The starting design is a 72-residue minibinder with three helices, and modelling finds no convincing way for it to sit on its target, a bacterial tail fiber assembly protein.

Target sequence: MTIKFSVKTQAFYDDNTDAIPDDAAVVTHEQHISLISGMNDGERRVYIGTDGELTLSDSKPSQWHTWDSDTNEWVISADAQIKLADDEKSRLTQEANDYINSKQWPGKAAMGRLKDTEKSLYNIWLDYLDSIEAVDVSTAPDIKWPKQPDM

Starting binder: SRVERMYRRFLELLEEYRDRFRELLREYADRGEDREAVRKYLFREFRKLADEGEALFLVNFFMFQYRLYRQQ

This is the structural model for those sequences.
Amino acid sequence: MTIKFSVKTQAFYDDNTDAIPDDAAVVTHEQHISLISGMNDGERRVYIGTDGELTLSDSKPSQWHTWDSDTNEWVISADAQIKLADDEKSRLTQEANDYINSKQWPGKAAMGRLKDTEKSLYNIWLDYLDSIEAVDVSTAPDIKWPKQPDM
Amino acid sequence: SRVERMYRRFLELLEEYRDRFRELLREYADRGEDREAVRKYLFREFRKLADEGEALFLVNFFMFQYRLYRQQ
Repeated sequence: MTIKFSVKTQAFYDDNTDAIPDDAAVVTHEQHISLISGMNDGERRVYIGTDGELTLSDSKPSQWHTWDSDTNEWVISADAQIKLADDEKSRLTQEANDYINSKQWPGKAAMGRLKDTEKSLYNIWLDYLDSIEAVDVSTAPDIKWPKQPDM
Repeated sequence: SRVERMYRRFLELLEEYRDRFRELLREYADRGEDREAVRKYLFREFRKLADEGEALFLVNFFMFQYRLYRQQ
């Protein structure tokens, strides 16, 4: 029985397959075992390496990655990069608000009870929040995040 | 070696089971059952012929061989 593998379809074919892709190449039994064993160890792709041999990729690093068959690499998609940046923006905002609230600065401000040093610190943190809000996540991954103030 | 024995068993079952597997694929397409249902069925059938580790291995060979993994 002859086994073939197609990089284009990422699948194996045998003698009983009705339509075998034109890029499918014969694999040895050793190659067949090796490739399937590697595929079971994680989500992987098979590609032609620089030596011309069928090669297994690394396992998919995260749900955000997609396979780039032109470069034979796992890459984070443009949409995933924007979503990850938006998640980070939300995380930083929540962390800053949690800190501000832990100091009771909003309540003190409302009652006219902020000391001068507290007013200065609160303004620094409000400026930080403004800087986070101004971040354009569509420029991901090339984002320069504002520096968080000292806690 | 154990790997060589399991592979020879896979080739034997691939020859014997291919007509049954084609019939299963037609039934799957007709019923609209998902890939997990096919995977569970194949595991049950291969468990009749092999131990748990071997059966899991054989199921994965069939799923990749007939592109069922790629249809997700």

All the structures and binding outcomes here are computed, and none is measured. Each design edits the best binder so far, which I call the parent sequence. Residues belong to the binder unless marked as the target's.

The first edit is Gln65→Asn, in helix 3, where the unsettled pose leaves the glutamine without a known partner. Predicted binding is essentially unchanged. Asn65 grazes target Ala11 and Phe12, apparently too lightly to matter, and the parent sequence stays.

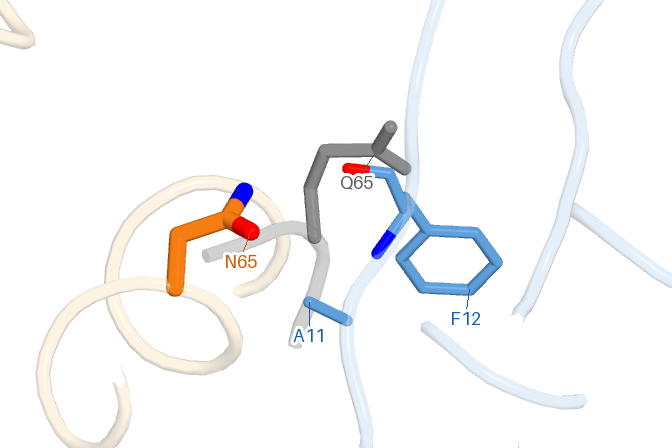
Gln65→Asn near target Ala11 and Phe12, with the old binder laid onto the new pose, the old side chain gray, the new one orange and target residues blue. Dashes in these pictures mark polar contacts in a single prediction; the text counts only contacts that most of the models share.

Leu68→Ala shortens a side chain one turn further along, again with no reliable contacts beforehand. This is a predicted gain, and it becomes the parent sequence. Ala68 just brushes target Ala11 and Tyr13. Since it offers so little surface, the benefit probably comes from removing bulk and letting helix 3 approach the target's strand.

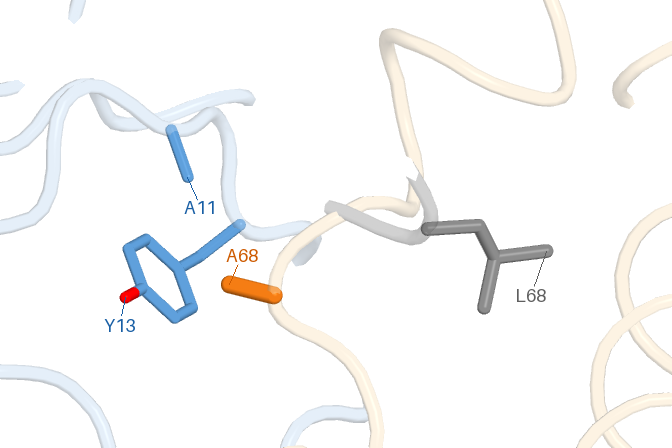
Leu68→Ala beside target Ala11 and Tyr13, with the old binder laid onto the new pose.

Next comes Glu15→Tyr + Asn60→Lys + Gln65→Ile + Ala68→Leu. Glu15 and Asn60 lightly touch target Met1 and Asn40, respectively, and Ala68 skims the strand. Gln65 lies against target Phe12 and hydrogen bonds to target His32. The modelled interface deteriorates sharply, leaving no dependable pose. Restoring the leucine and removing the glutamine's polar tip are both plausible causes, but their effects can't be separated from the other edits.

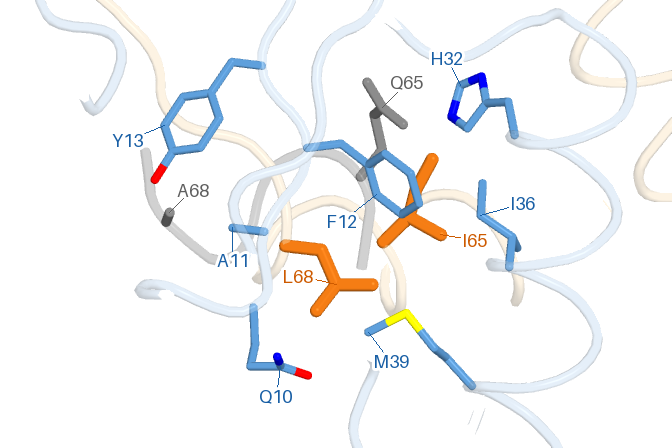
Gln65→Ile + Ala68→Leu, with target residues including Ala11, Phe12, Tyr13 and His32.

Arg22→Glu reverses a charge in helix 1. The arginine forms a salt bridge with target Asp14 and rests against target Asn16, hydrogen bonding to its backbone. Predicted binding is reduced, and the pose becomes uncertain. Glutamate likely turns the attraction to that aspartate into repulsion.

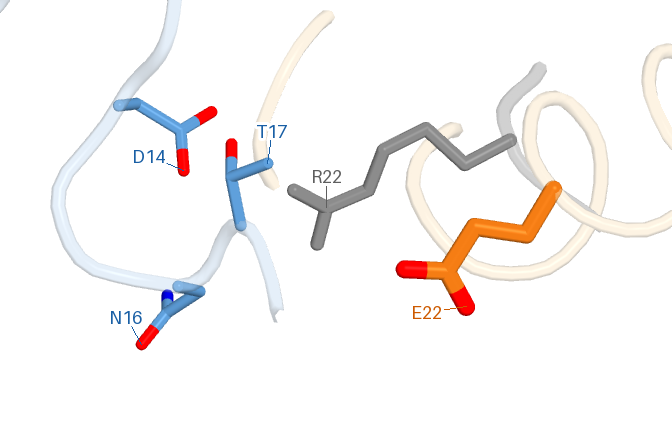
Arg22→Glu with target Asp14, Asn16 and Thr17.

Phe10→Ile replaces a helix 1 ring that only grazes target His32 and Ile36. The edit is computed to be unfavorable, and no clear placement survives. Such light contacts explain little, though a shorter, branched side chain may fill the space less well.

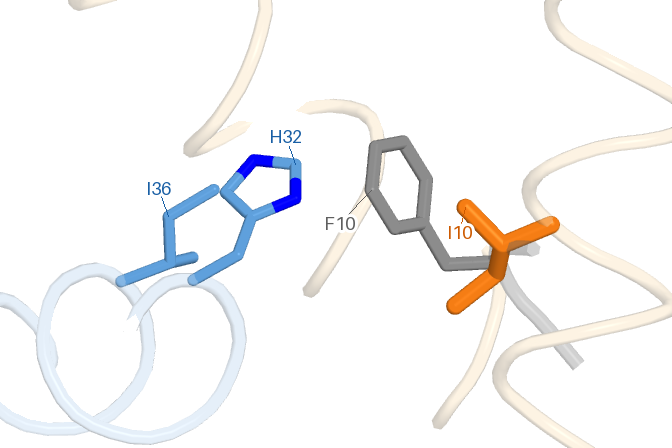
Phe10→Ile near target His32 and Ile36.

The following design is Tyr17→His + Asn60→Asp + Phe61→Tyr + Gln65→Glu. Tyr17 has no consistent target partner, Asn60 brushes target Asn40, Phe61 leans on target Ile36, and Gln65 meets target Phe12 and His32. Together the edits are predicted to destabilize the complex, which loses its defined pose. Two new acids may suit this partly hydrophobic surface poorly, but no edit is tested alone.

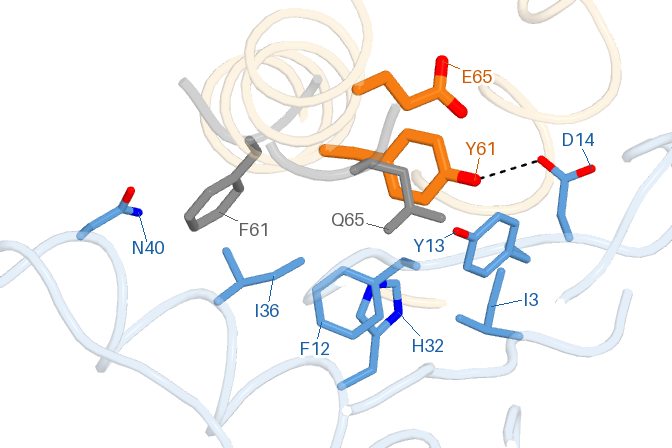
Phe61→Tyr + Gln65→Glu, with target residues including Phe12, Asp14, His32 and Ile36.

Leu11→Asn + Arg22→Asp + Phe64→Ser + Arg67→Asp touches both contacting helices. Leu11 sits against target His29, Arg22 pairs with target Asp14, Phe64 covers target Phe12, Ile36 and Met39, and Arg67 hydrogen bonds to the backbone of target Gln10. The result is a predicted loss, without a trustworthy pose. An acid at 22 has already fared poorly and could account for this, so we learn little about the other positions.

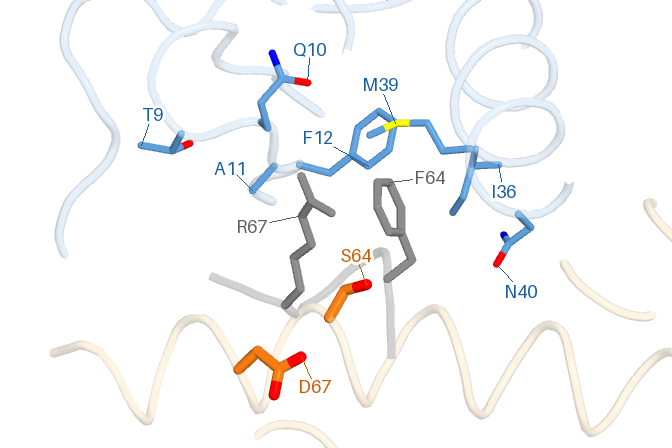
Phe64→Ser + Arg67→Asp laid onto the parent pose, with target residues including Gln10, Phe12, Ile36 and Met39.

Tyr7→Arg swaps out a helix 1 residue that lies across target His32 and Ile33 and hydrogen bonds to the histidine. Predicted binding is greatly reduced, and the binder no longer settles in place. Arginine can donate hydrogen bonds, but its flexible, charged chain is probably a poor substitute for a ring against the target's helix.

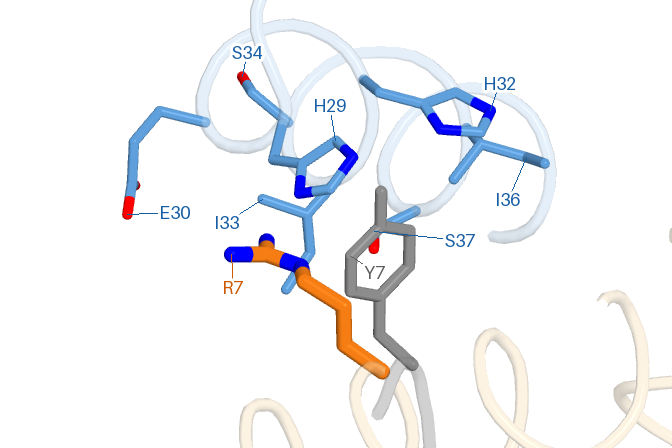
Tyr7→Arg laid onto the parent pose, with target residues including His29, His32 and Ile33.

In Tyr66→Thr, the outgoing helix 3 tyrosine hydrogen bonds to target Asp14. The modelled interface deteriorates, and its geometry becomes unreliable. Threonine keeps a hydroxyl but presumably holds it too close to the backbone to reach the aspartate.

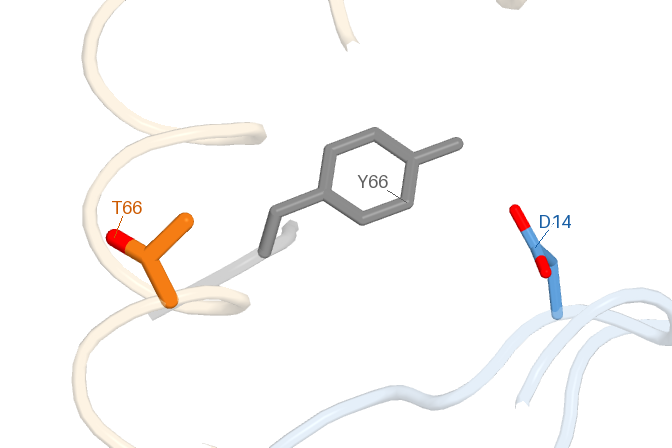
Tyr66→Thr laid onto the parent pose, near target Asp14.

Phe64→Thr removes the ring covering target Phe12, Ile36 and Met39. This gives a large predicted gain and a new parent sequence. Thr64 nestles against target Ala11 and hydrogen bonds to the backbone of target Phe12. Elsewhere, Phe10, Leu11 and Arg22 pick up contacts with target His32, Met1 and Thr17, respectively. Phe61 leaves target Ile36, while Gln65 trades its earlier contacts for target Tyr13 and a hydrogen bond to the target Phe12 backbone.

My inference is that a small hydroxyl-bearing residue lets the binder reseat along the strand. Serine might do likewise, but it appears only alongside other edits.

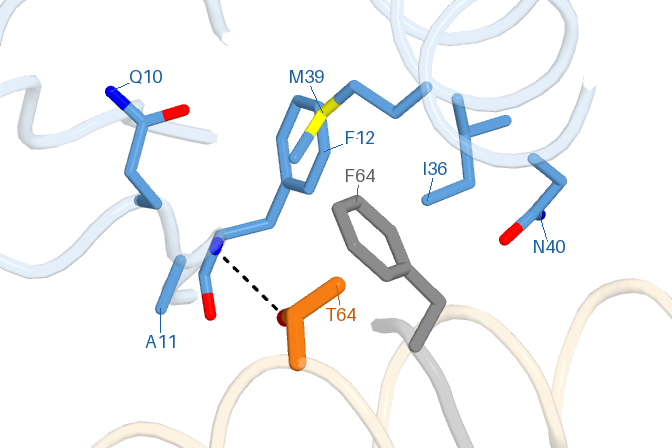
Phe64→Thr with target residues including Ala11, Phe12, Ile36 and Met39.

Gln71→Arg sits at the end of helix 3, where the glutamine makes no lasting target contact. Predicted binding hardly moves, so the parent sequence stands. Arg71 hydrogen bonds to the backbone of target Thr9 but also approaches the positive target Arg45, and the two effects may cancel.

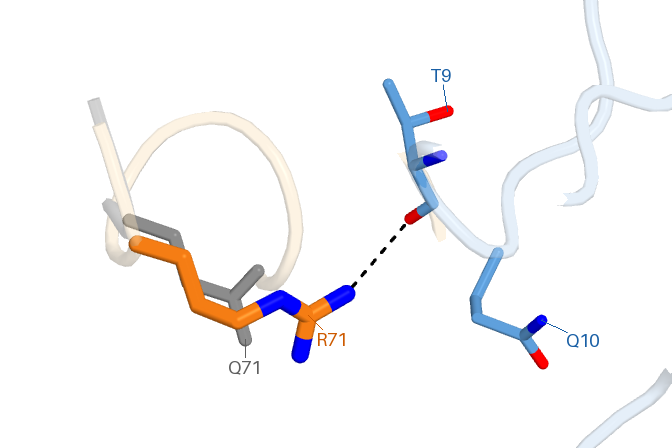
Gln71→Arg near target Thr9 and Gln10.

Now take Tyr7→Leu + Arg18→Asn + Arg22→His + Gln65→Val. Tyr7 spans target His29, His32 and Ile33, with its hydrogen bond intact. Arg18 contacts target Asn16 and forms a salt bridge with target Asp14, Arg22 rests on target Thr17, and Gln65 holds the strand. The combination is computed to be strongly unfavorable, and the pose dissolves. Losing a ring, two positive charges and a polar amide is a likely explanation, though their shares are unknown.

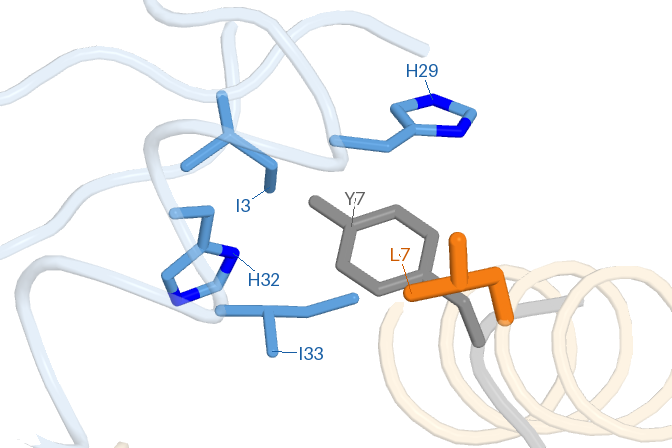
Tyr7→Leu laid onto the parent pose, with target Ile3, His29, His32 and Ile33.

Arg35→Pro alters helix 2, at a position with no regular target contact. Predicted binding is about the same, and the edit is not kept. Proline makes no contact either. It can disrupt helices, but may be tolerated here because it falls near the start of one.

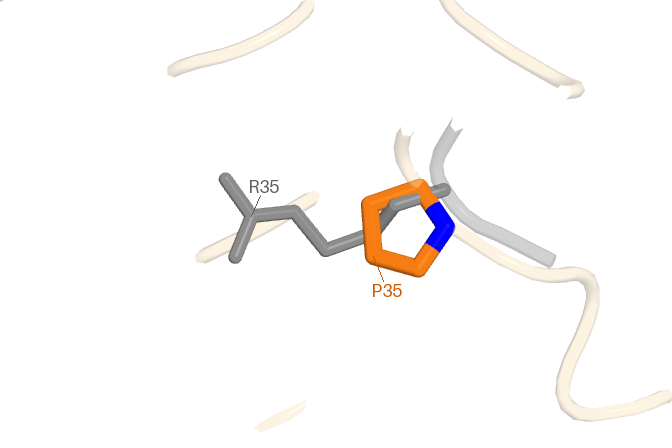
Arg35→Pro, with no target residue close enough to draw.

Phe10→Asp revisits a ring that now presses against target His32. A large predicted loss follows, with no secure placement. Together with the isoleucine result, this suggests the position needs a broad nonpolar surface. Aspartate also brings a charge that would be costly to bury.

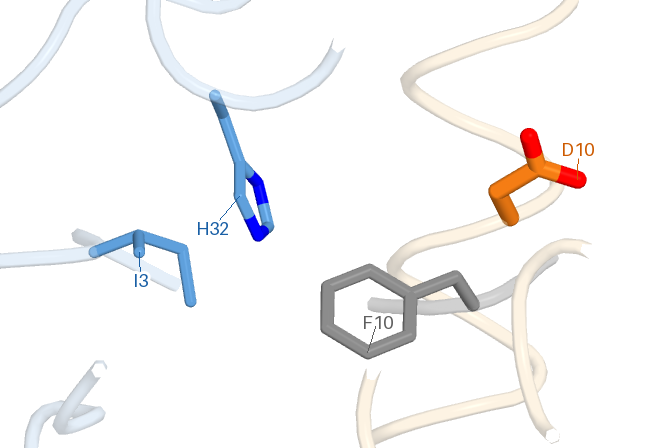
Phe10→Asp with target Ile3 and His32.

Phe57→Gln changes the helix 3 residue that covers target His32, Ile33 and Ile36. It is predicted to destabilize the complex severely, and the binder's position becomes ambiguous. A narrow, polar side chain probably cannot cover the two isoleucines as the ring does.

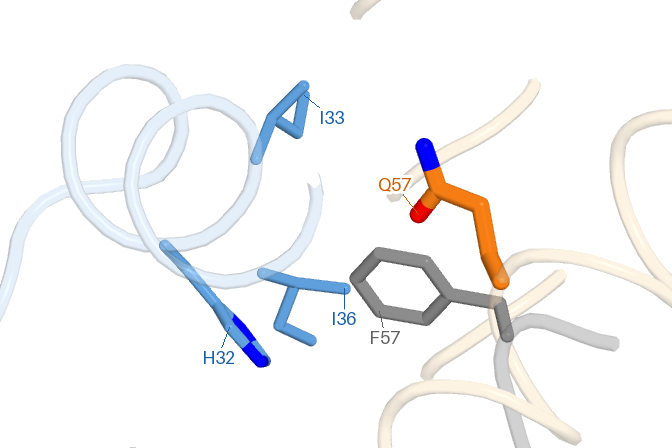
Phe57→Gln with target His32, Ile33 and Ile36.

With Leu14→His, the residue replaced is a helix 1 leucine nestled against target Met1. Predicted binding drops steeply, and no convincing pose remains. Methionine generally suits a nonpolar neighbor, so the rigid, polar imidazole likely fits badly.

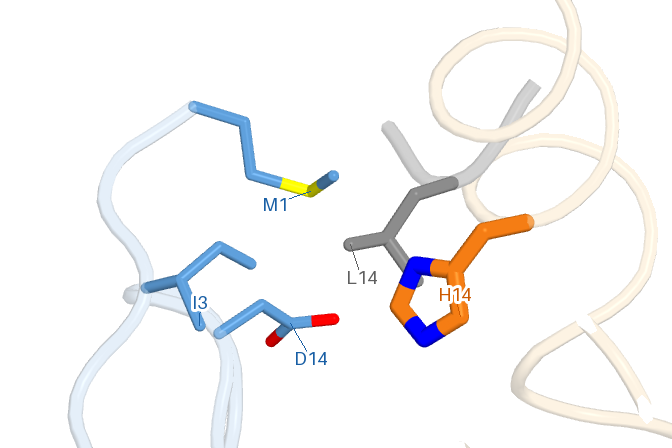
Leu14→His with target Met1, Ile3 and Asp14.

Phe62→Leu involves a helix 3 ring with no persistent target contact. The edit is computed to be unfavorable. Leu62 also stays clear of the target, while Arg22 gains a hydrogen bond to the backbone of target Asn16 and Phe61 gains contacts with target Ile3 and His32. These additions don't explain the loss, which may arise within the binder's own core.

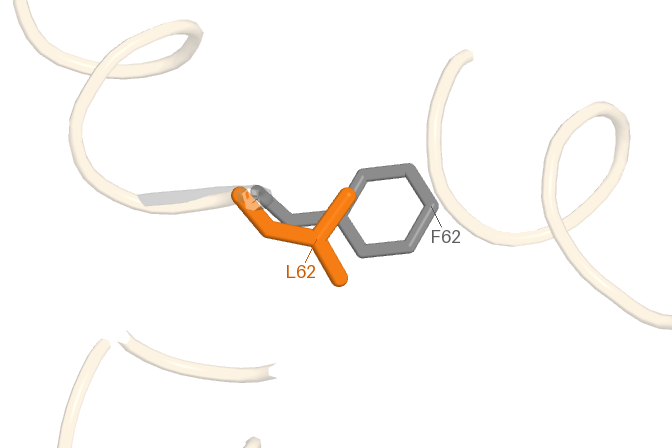
Phe62→Leu, with no target residue close enough to draw.

Another design combines Ala29→Val + Phe61→His + Arg67→Ala + Gln71→Arg. Phe61 lies against target Phe12 and Tyr13, Arg67 grazes target Gln10, and the other two have no stable target partner. Predicted binding is improved, and all four edits enter the parent sequence.

His61 touches target Phe12 and His32 and hydrogen bonds to the latter, while the other new residues make no steady target contact. Val3, Arg18 and Asn60 gain contacts with target Ile33, Met1 and Asn40, respectively. Leu11 loses target Met1 and Ile3, and Arg22 no longer leans on target Thr17. A ring that also hydrogen bonds is an appealing explanation, but His61 is never tested alone. Only Gln71→Arg is, and it makes little difference.

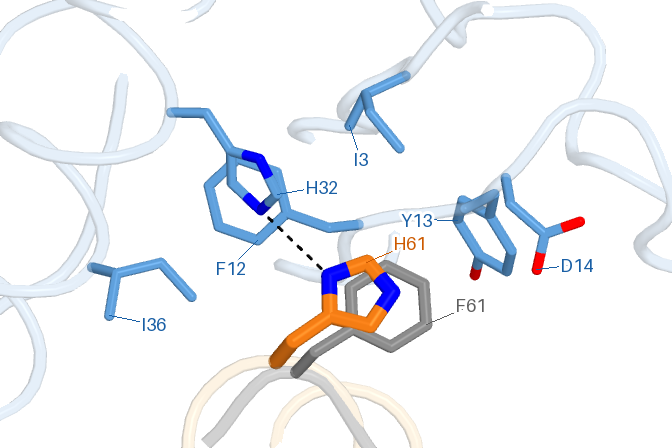
Phe61→His with target residues including Phe12, Tyr13 and His32.

Phe57→Val puts a small hydrophobic residue in place of the ring over target His32, Ile33 and Ile36. The modelled interface deteriorates badly. Val57 only just reaches target Ile36, Val3 loses target Ile33, and Gln65 loses target Tyr13. With glutamine also unfavorable here, the position seems to need size as well as hydrophobicity.

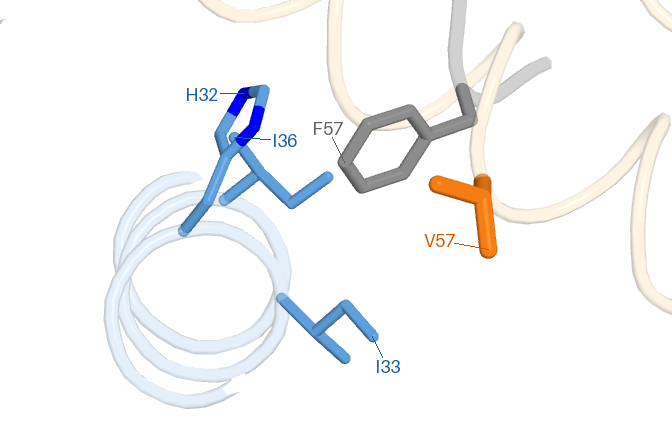
Phe57→Val with target His32, Ile33 and Ile36.

The best design overall carries Ala29→Val + Phe61→His + Phe64→Thr + Arg67→Ala + Leu68→Ala + Gln71→Arg. Its predicted binding is far better than the starting design's, and its interface is modelled with confidence.

Final binder: SRVERMYRRFLELLEEYRDRFRELLREYVDRGEDREAVRKYLFREFRKLADEGEALFLVNHFMTQYAAYRRQ

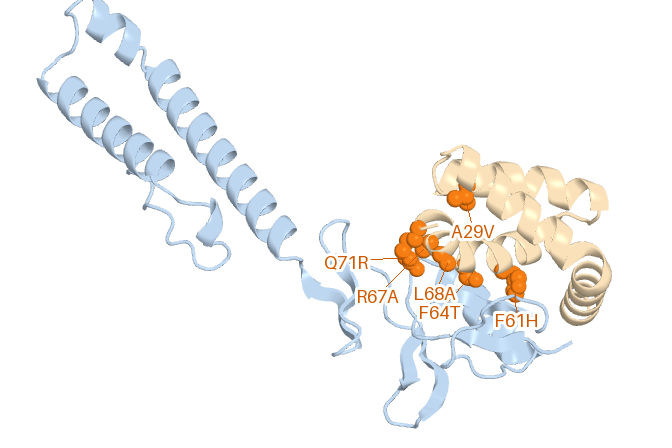
The final complex, with the target pale blue, the binder pale orange and side chains that differ from the start shown as orange spheres.

For this target, the predictions favor aromatic cover over the helix bearing His29, His32, Ile33 and Ile36, supplied by the binder's Tyr7, Phe10 and Phe57. They also favor a nonpolar Leu14 against target Met1, and positive side chains at 18 and 22 facing the acidic patch at target Asp14 and Asp15, with the clearer evidence for Arg22.

Along the target's Ala11 to Tyr13 strand, the preference is for small residues at 64 and 68, with Thr64 and Gln65 hydrogen bonding to the backbone of target Phe12. His61 links target Phe12 and His32, though its own contribution is uncertain. Tyr66 and Phe62 appear worth keeping, while positions 35 and 71 tolerate the edits tried. The predictions argue against shrinking the three key rings or replacing them with charged or polar chains, making position 14 polar, placing an acid at 22, or crowding the strand with bulky residues at 64 and 68.